# Shaping a Minibinder Against a HEAT Repeat Protein

The target was a HEAT repeat-containing protein from Actinomycetes, possibly a single domain of it. Its site lay across several helices and mixed nonpolar side chains with charged and polar ones.

Target sequence: MTAAKRFERAMRLMRRHDPQSQEDGFRLLLPHAADHVGELLQAFADEHDHGLRCWLLELIGAARSPAALPLLVEQLHGDDTSLREWAARGLRLLDTKPAREHLWRARADGLIG

Starting minibinder, 89 residues: SDRAESRAYASGRMVGVILTLSEYAEEAKEAGATTREEIYEAMREPLAEIKREILADPSLSERQKRFHLELLGLAAENAADEVLREIRQ

Co-folded model of the target and the binder:
């Protein structure tokens, strides 16, 4: 299966209404998240469903891409508790010096535990 | 509600910034850029435009504007780092 077909199929599955299809799509992308960083970023920005936005941000964090750092930090400072938690996890996985600095500042500011 | 609107507003301003800067940096590489300075020159115009948009946004407090300018800098550094890494391979 080509990379483009993998992303398209995974998104189609995750947008279905049954939990099994949603999980199948997520699991199809998870080991390949690093191959789809740009597509994941765009899908996150375009998506309106809260649950799917959380899954997309989890995948973006799993990609461990420095390119996602500004988005992860942006979401860390938002007012959505779930997205903050996924952003913090993504920053921990990325573990670059700037990621650690932003986690430290957010903890000092009371945004995360 | 204000909470729902805040989540929608924060939905991904930085995605557009990230993708735009990556495109300009990649185009610089394709045009023969090999140094950080050359890559930043290619990003100069979009950086100035994005900075103006941030500073002109009436929905952002002064603290939020400074925060977004910090994120813009991170995005530019990451875009340059990515291209320089590709050049060195």
């Amino acid at each position: 299966m080509t990379a483009a077909k993998r992303f398209e199929r995974a998104m189609r599955l995750m947008r279905r209404h049954d939990p099994q299809s949603q999980e199948d799509g997520f699991r199809l992308l998870l080991p390949h998240a690093a191959d789809h960083v740009g597509e994941l970023l765009q899908a996150f920005a375009d998506e309106h469903d809260h649950g799917l936005r959380c899954w997309l941000l989890e995948l973006i964090g799993a990609a461990r891409s420095p390119a996602a750092l500004p988005l992860l930090v942006e979401q860390l400072h938002g007012d959505d508790t779930s997205l903050r938690e996924w952003a913090a996890r993504g920053l921990r996985l990325l573990d670059t010096k700037p990621a650690r600095e932003h986690l430290w500042r957010a903890r000092a500011d009371g945004l995360i535990g | 509600s204000d909470r729902a609107e805040s989540r929608a507003y924060a939905s991904g301003r930085m995605v557009g910034v990230i993708l735009t800067l990556s495109e300009y940096a990649e185009e610089a590489k394709e045009a023969g850029a090999t140094t950080r300075e050359e890559i930043y020159e290619a990003m100069r115009e979009p950086l100035a435009e994005i900075k103006r948009e941030i500073l002109a946004d009436p929905s952002l407090s002064e603290r939020q504007k400074r925060f977004h300018l910090e994120l813009l800098g991170l995005a530019a550094e990451n875009a340059a780092d990515e291209v320089l890494r590709e050049i060195r391979q």

The binder met the site mainly through its second and fourth helices. All structures and effects were computed by comparing predicted complexes, and none was measured. Each design was made from, and judged against, the best one so far, called the baseline.

## The binder's fourth helix

The first swap, Leu74Gly, removed a binder side chain that rested on target Leu69. Its predicted effect on binding was strongly negative. No reliable pose emerged, perhaps because glycine left a gap and made the helix more flexible.

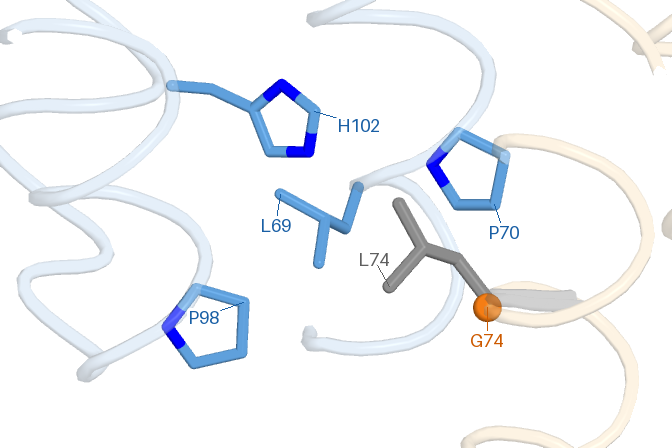
Leu74Gly laid onto the baseline pose near target Leu69 and His102, with the old side chain gray, the new residue orange and target residues blue. Dashes in these pictures mark polar contacts in a single prediction; the text goes by what most predictions agree on, which may be fewer bonds.

Phe67Leu and Glu70Ser came together. Binder Phe67 had touched target Val73, Glu74 and His77, while Glu70 formed a salt bridge with target Arg105. As modeled, the pair left binding about the same and was not kept. Leu67 touched only His77, and Ser70 had no steady partner. Elsewhere, binder Leu74 gained target Pro70, and binder Asn78 stopped packing against target Pro66.

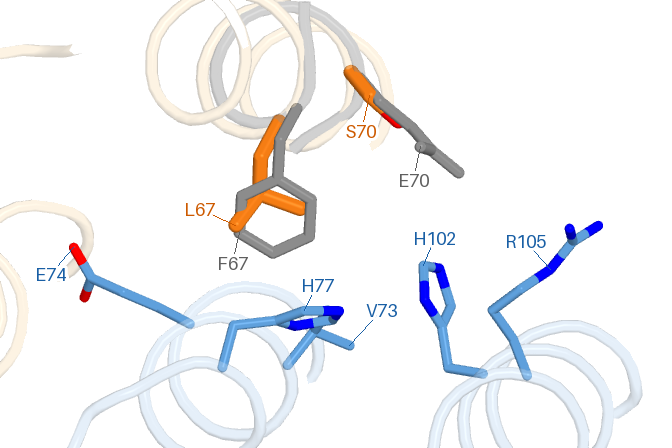
Phe67Leu and Glu70Ser with target Val73, Glu74, His77 and Arg105.

Leu74Glu put a charge where leucine had met target Leu69. When it was applied, predicted binding went down. The glutamate still touched Leu69 and added packing and a hydrogen bond with target His102, but these may not have repaid the cost of partly burying a carboxylate.

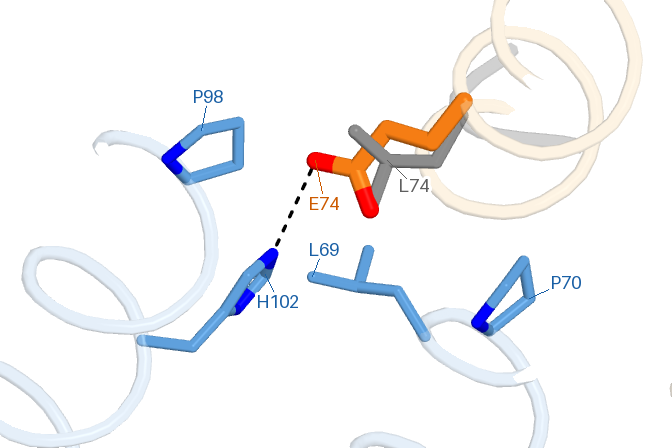
Leu74Glu with target Leu69, Pro70, Pro98 and His102.

Phe67Leu was then made alone, replacing the ring that lay against target Val73, Glu74 and His77. It made the predicted interaction stronger, and this design became the baseline. Leu67 kept only His77, binder His68 gained a hydrogen bond to target Glu74, and binder Leu74 eased away from target Leu69. The smaller side chain may have let the helix settle differently. The result also suggested that Glu70Ser had canceled this benefit earlier.

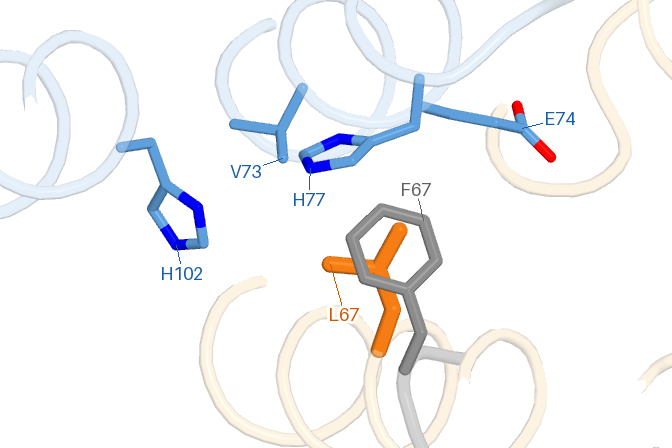
Phe67Leu with target Val73, Glu74 and His77.

## The binder's second helix

Val15Ile enlarged a binder residue nestled among target Leu41, Ala45 and Leu71. The computed effect was strongly negative. Isoleucine kept those partners and added target Phe44, so lost contacts did not explain the result. The extra carbon may have crowded an already snug site.

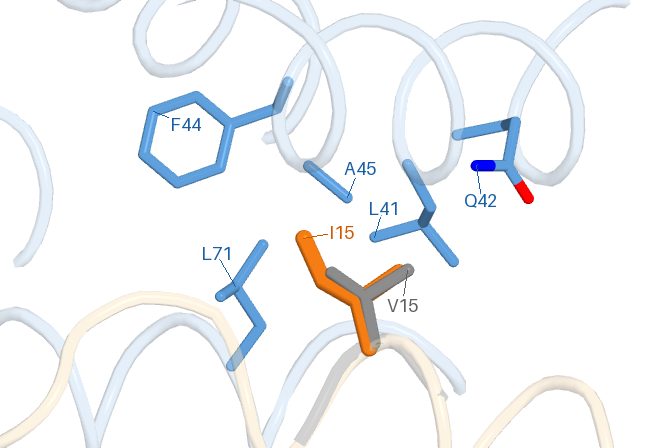
Val15Ile with target Leu41, Phe44, Ala45 and Leu71.

Leu19Ala shortened the side chain that leaned on target Gln42. In the model it appeared to impair binding. Ala19 made no lasting contact, and although binder Ile18 picked up target Leu41, that apparently did not replace the surface leucine had covered.

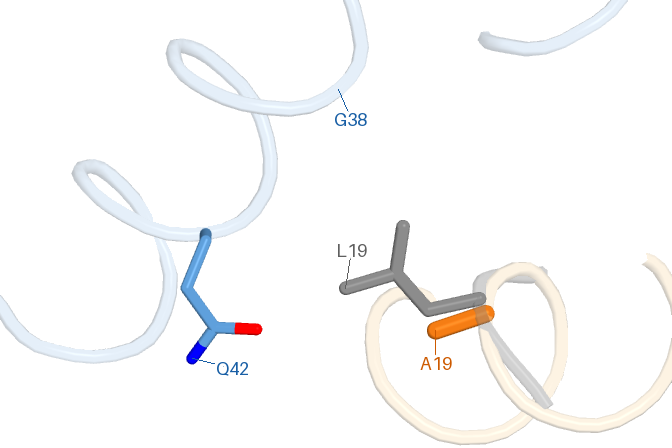
Leu19Ala with target Gly38 and Gln42.

## Around target Pro70 and His102

In the baseline, binder Leu74 now only grazed target Leu69, Pro70, Pro98 and His102. With Leu74Ser, predicted binding fell sharply. The complex could not be placed with confidence, as with glycine, which suggested that even a loosely seated leucine supplied useful bulk or helix stability.

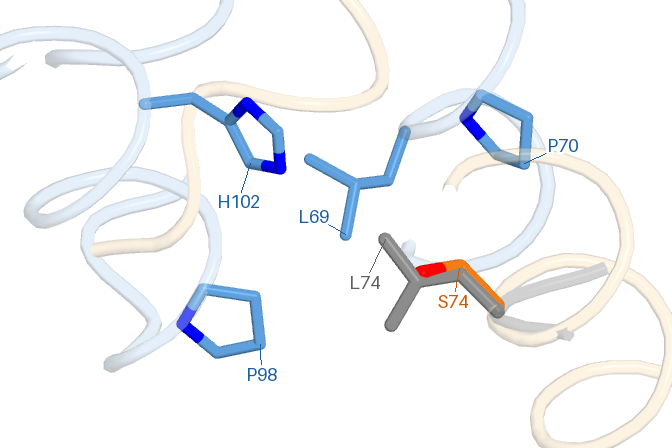
Leu74Ser laid onto the baseline pose near target Leu69, Pro70, Pro98 and His102.

Met14Ala was paired with Glu70Gln. Binder Met14 had lain against target Pro70 and Glu74, with a backbone hydrogen bond to the latter, and binder Glu70 had engaged target His102 and Arg105. Relative to the baseline, the predicted interaction was much weaker. No dependable pose remained. Lost methionine packing, lost charge or both could have been responsible.

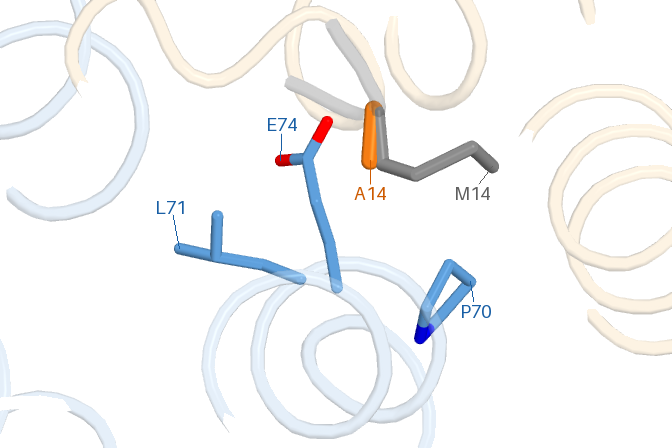
Met14Ala with target Pro70, Leu71 and Glu74.

Leu71Tyr replaced the binder leucine that sat on target Pro70, Val73 and Glu74. Its modeled effect was strongly negative. The binder found no convincing placement, possibly because a rigid ring with a polar tip did not fit this central position.

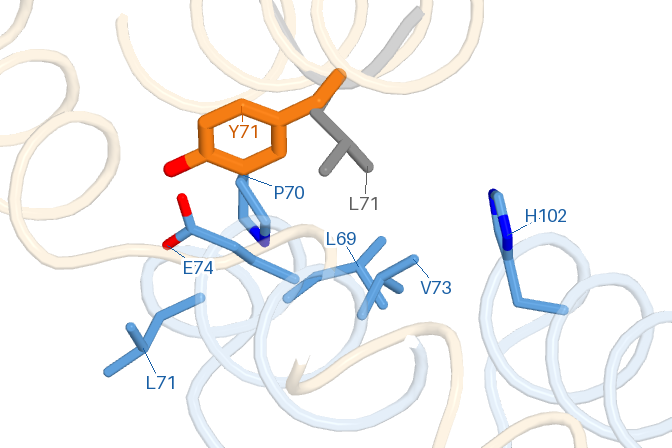
Binder Leu71Tyr laid onto the baseline pose near target Pro70, Val73 and Glu74.

The next design combined Ser11Gly with Leu74Tyr. Ser11, in a binder loop, had brushed target Phe44 and Arg53, and Leu74 had only light contacts around target Leu69 and His102. The pair was predicted to enhance binding, and both swaps entered the baseline. Gly11 touched the target as lightly as serine had, whereas Tyr74 packed against Leu69, Pro98 and His102 and hydrogen bonded to the histidine. A ring offering both packing and an uncharged polar tip was a plausible explanation, but added loop freedom could also have contributed.

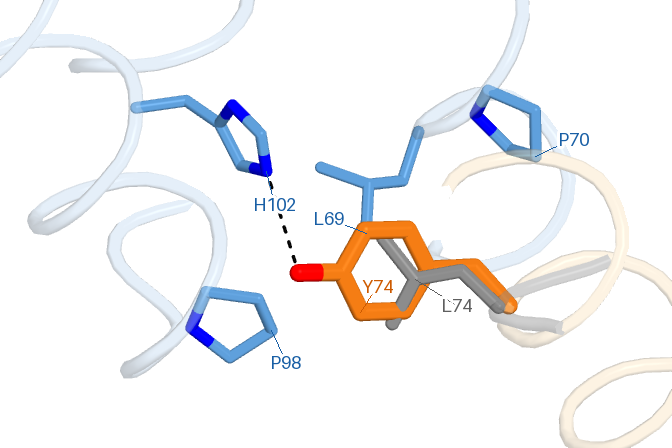
Leu74Tyr with target Leu69, Pro98 and His102.

## The binder's first loop and the helical contacts

Tyr9His changed a residue in the binder's first helix that had no stable target contact. Predicted binding stayed about flat, and tyrosine was retained. Histidine found no partner either, which probably explained the indifference.

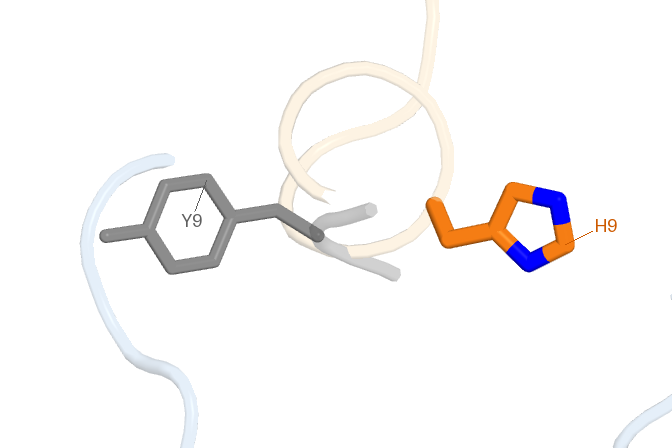
Tyr9His, with the old binder laid onto the new pose and no target residue near enough to draw.

Val15Ile returned alongside Arg63Tyr. Binder Val15 had contacted target Leu41, Ala45 and Leu71, and Arg63 had formed a salt bridge with target Asp109. Together the swaps made the computed interaction weaker. Ile15 kept valine's partners, while Tyr63 traded the salt bridge for contact with target His77. Isoleucine had already done poorly alone, so the tyrosine's own contribution remained uncertain.

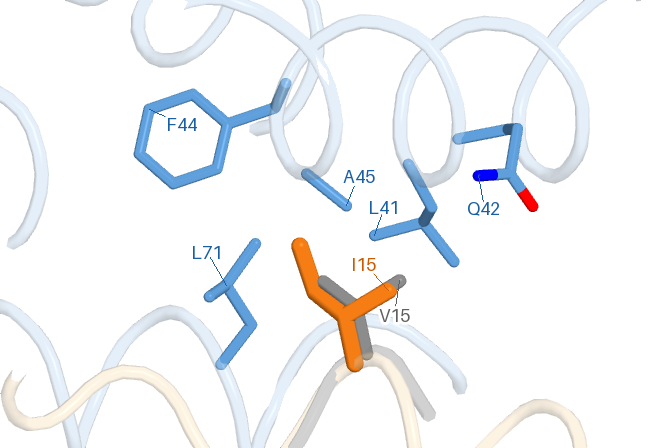
Val15Ile with target Leu41, Ala45 and Leu71.

Gly11Phe and Met14Arg altered the loop glycine near target Phe44 and Arg53 and the methionine on target Pro70 and Glu74. Their predicted effect was strongly negative. No trustworthy pose was obtained. A ring might have crowded the loop, or a charge might have disrupted packing on the proline, but the design did not separate these causes.

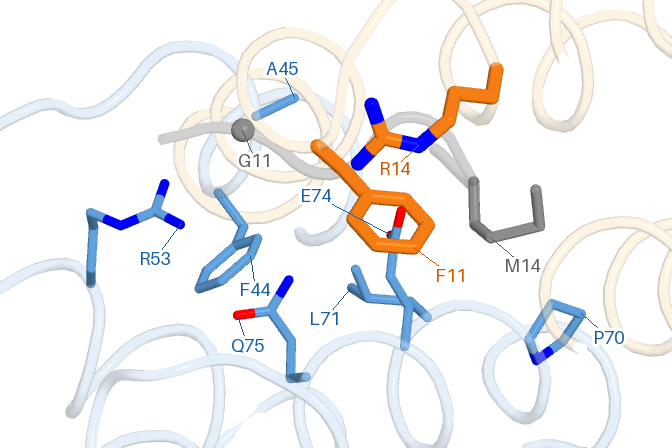
Gly11Phe and Met14Arg laid onto the baseline pose near target Phe44, Arg53, Pro70 and Glu74.

Leu67Arg replaced the binder leucine resting on target His77. In the model it impaired binding severely. Arginine still touched His77, so the contacts gave no clear reason, although a positive charge in the neighborhood of target Arg105 may have been unfavorable.

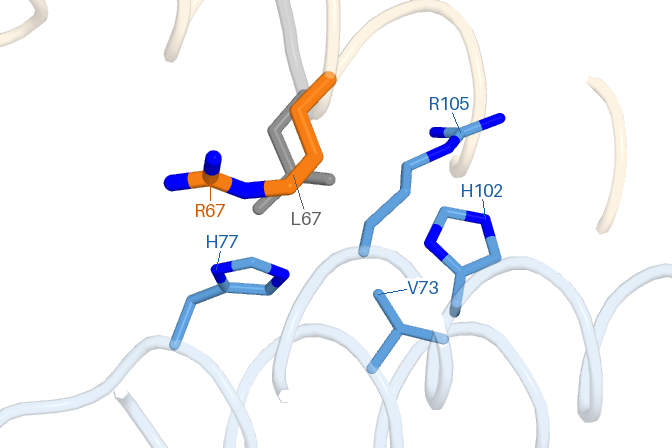
Leu67Arg with target Val73, His77 and Arg105.

Ala10Val and Gly11Ala enlarged adjacent binder residues. Ala10 had lacked a steady partner, and Gly11 had skimmed target Phe44 and Arg53. With both applied, expected binding dropped steeply. Val10 only grazed target Gln75, and Ala11 only Arg53. The cause may have lain in the backbone, since valine suits helices less well than alanine, and alanine permits fewer turn shapes than glycine.

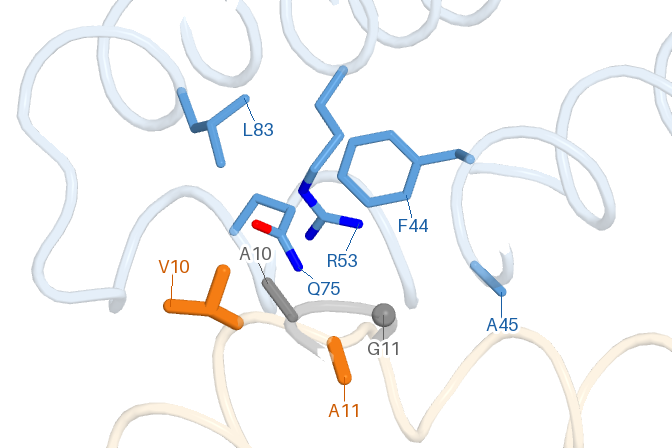
Ala10Val and Gly11Ala with target Phe44, Arg53 and Gln75.

Gly11Glu changed only the glycine beside target Phe44 and Arg53. Relative to the baseline, it made the predicted interaction far weaker. Despite the opposite charge on nearby Arg53, no reliable complex emerged. This position seemed to need a very small or flexible residue.

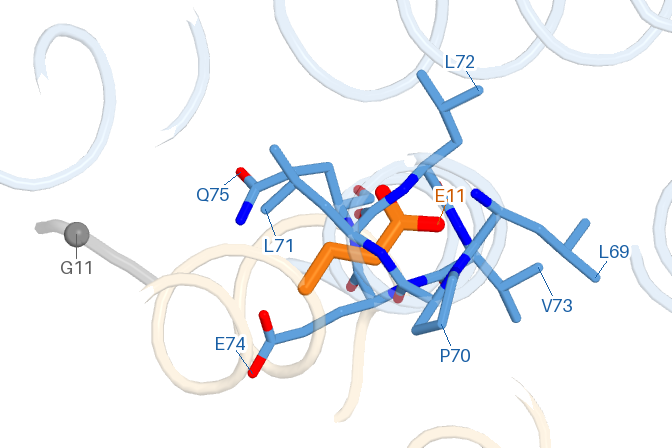
Gly11Glu laid onto the baseline pose, with target Leu71, Glu74 and Gln75.

Glu70Arg was combined with Tyr74Phe. Both original binder residues had hydrogen bonded to target His102; Glu70 had also paired with target Arg105, and Tyr74 had covered target Leu69 and Pro98. The computed effect was strongly negative. Arg70 placed a like charge beside Arg105, and Phe74 kept Leu69 and Pro98 but lost His102. Repulsion and the missing hydrogen bonds were both plausible causes.

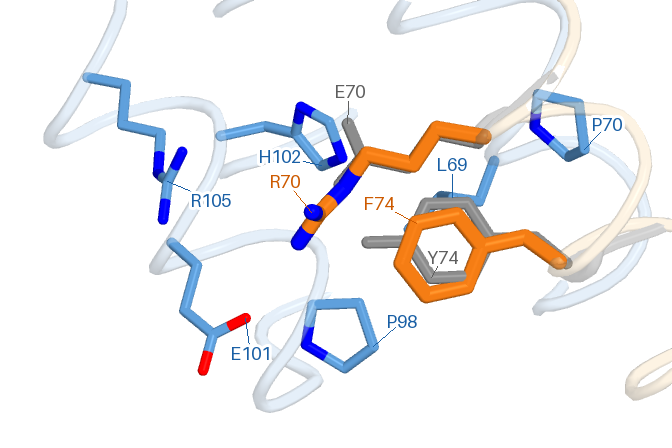
Glu70Arg and Tyr74Phe with target Leu69, Pro98, His102 and Arg105.

Tyr74Trp enlarged the ring lying against target Leu69, Pro98 and His102. As modeled, it greatly impaired binding. Tryptophan retained Leu69 and Pro98 but neither packed against His102 nor bonded to it. Aromatic bulk was apparently insufficient without tyrosine's shape and hydroxyl group.

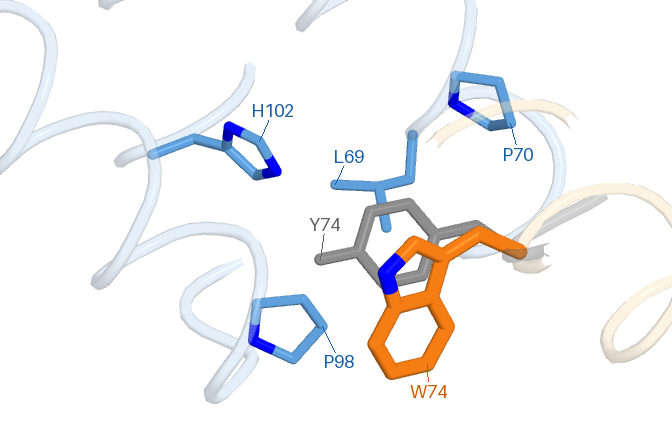
Tyr74Trp with target Leu69, Pro98 and His102.

Gly12Ala added a methyl group to a binder loop residue that had lightly touched target Glu74 and Gln75. Predicted binding went up, and the swap joined the baseline. Ala12 packed against target Phe44 and Ala45, probably filling a small nonpolar space and perhaps steadying the loop.

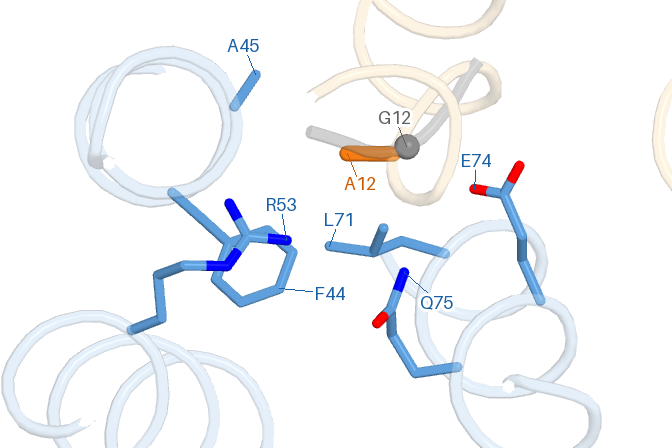
Gly12Ala with target Phe44, Ala45, Glu74 and Gln75.

## The interface as a whole

That design was the best overall. It carried Ser11Gly, Gly12Ala, Phe67Leu and Leu74Tyr, had a confidently modeled interface, and was predicted to bind far better than the start.

Final sequence: SDRAESRAYAGARMVGVILTLSEYAEEAKEAGATTREEIYEAMREPLAEIKREILADPSLSERQKRLHLELLGYAAENAADEVLREIRQ

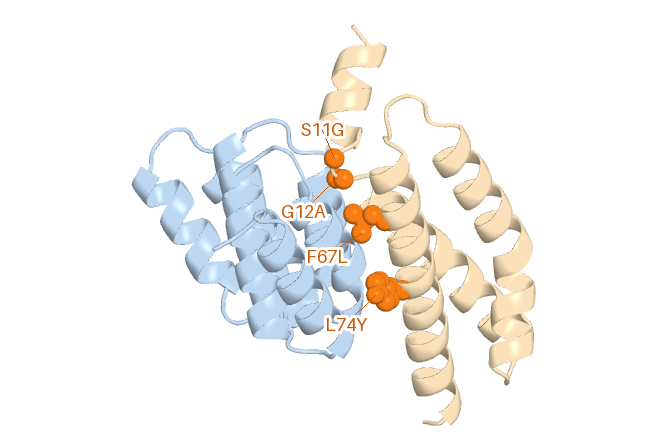
The final complex, with the target pale blue, the binder pale orange and side chains that differ from the start as orange spheres.

In the binder's loop, the predictions favored glycine at 11 and alanine at 12, with backbone hydrogen bonds linking Gly11 to target Gln75, and Arg13 and Met14 to target Glu74. At the center they favored keeping closely fitted nonpolar side chains: Val15 against target Leu41, Ala45 and Leu71, Leu19 on target Gln42, and binder Met14, Ile18 and Leu71 around target Pro70.

Along the fourth helix, they favored leucine at 67 against target His77, glutamate at 70 facing target Arg105, and tyrosine at 74, which both covered target Leu69 and Pro98 and bonded to His102. Binder Arg63 and His68 added polar links to target Asp109 and Glu74, respectively, though neither was tested alone.

The predictions argued against isoleucine at 15, alanine at 19, tyrosine at 71, glutamate at 11, arginine at 67 and probably at 70, and tiny, acidic or oversized residues at 74. Overall, they rewarded a match in size and chemistry more consistently than additional contacts.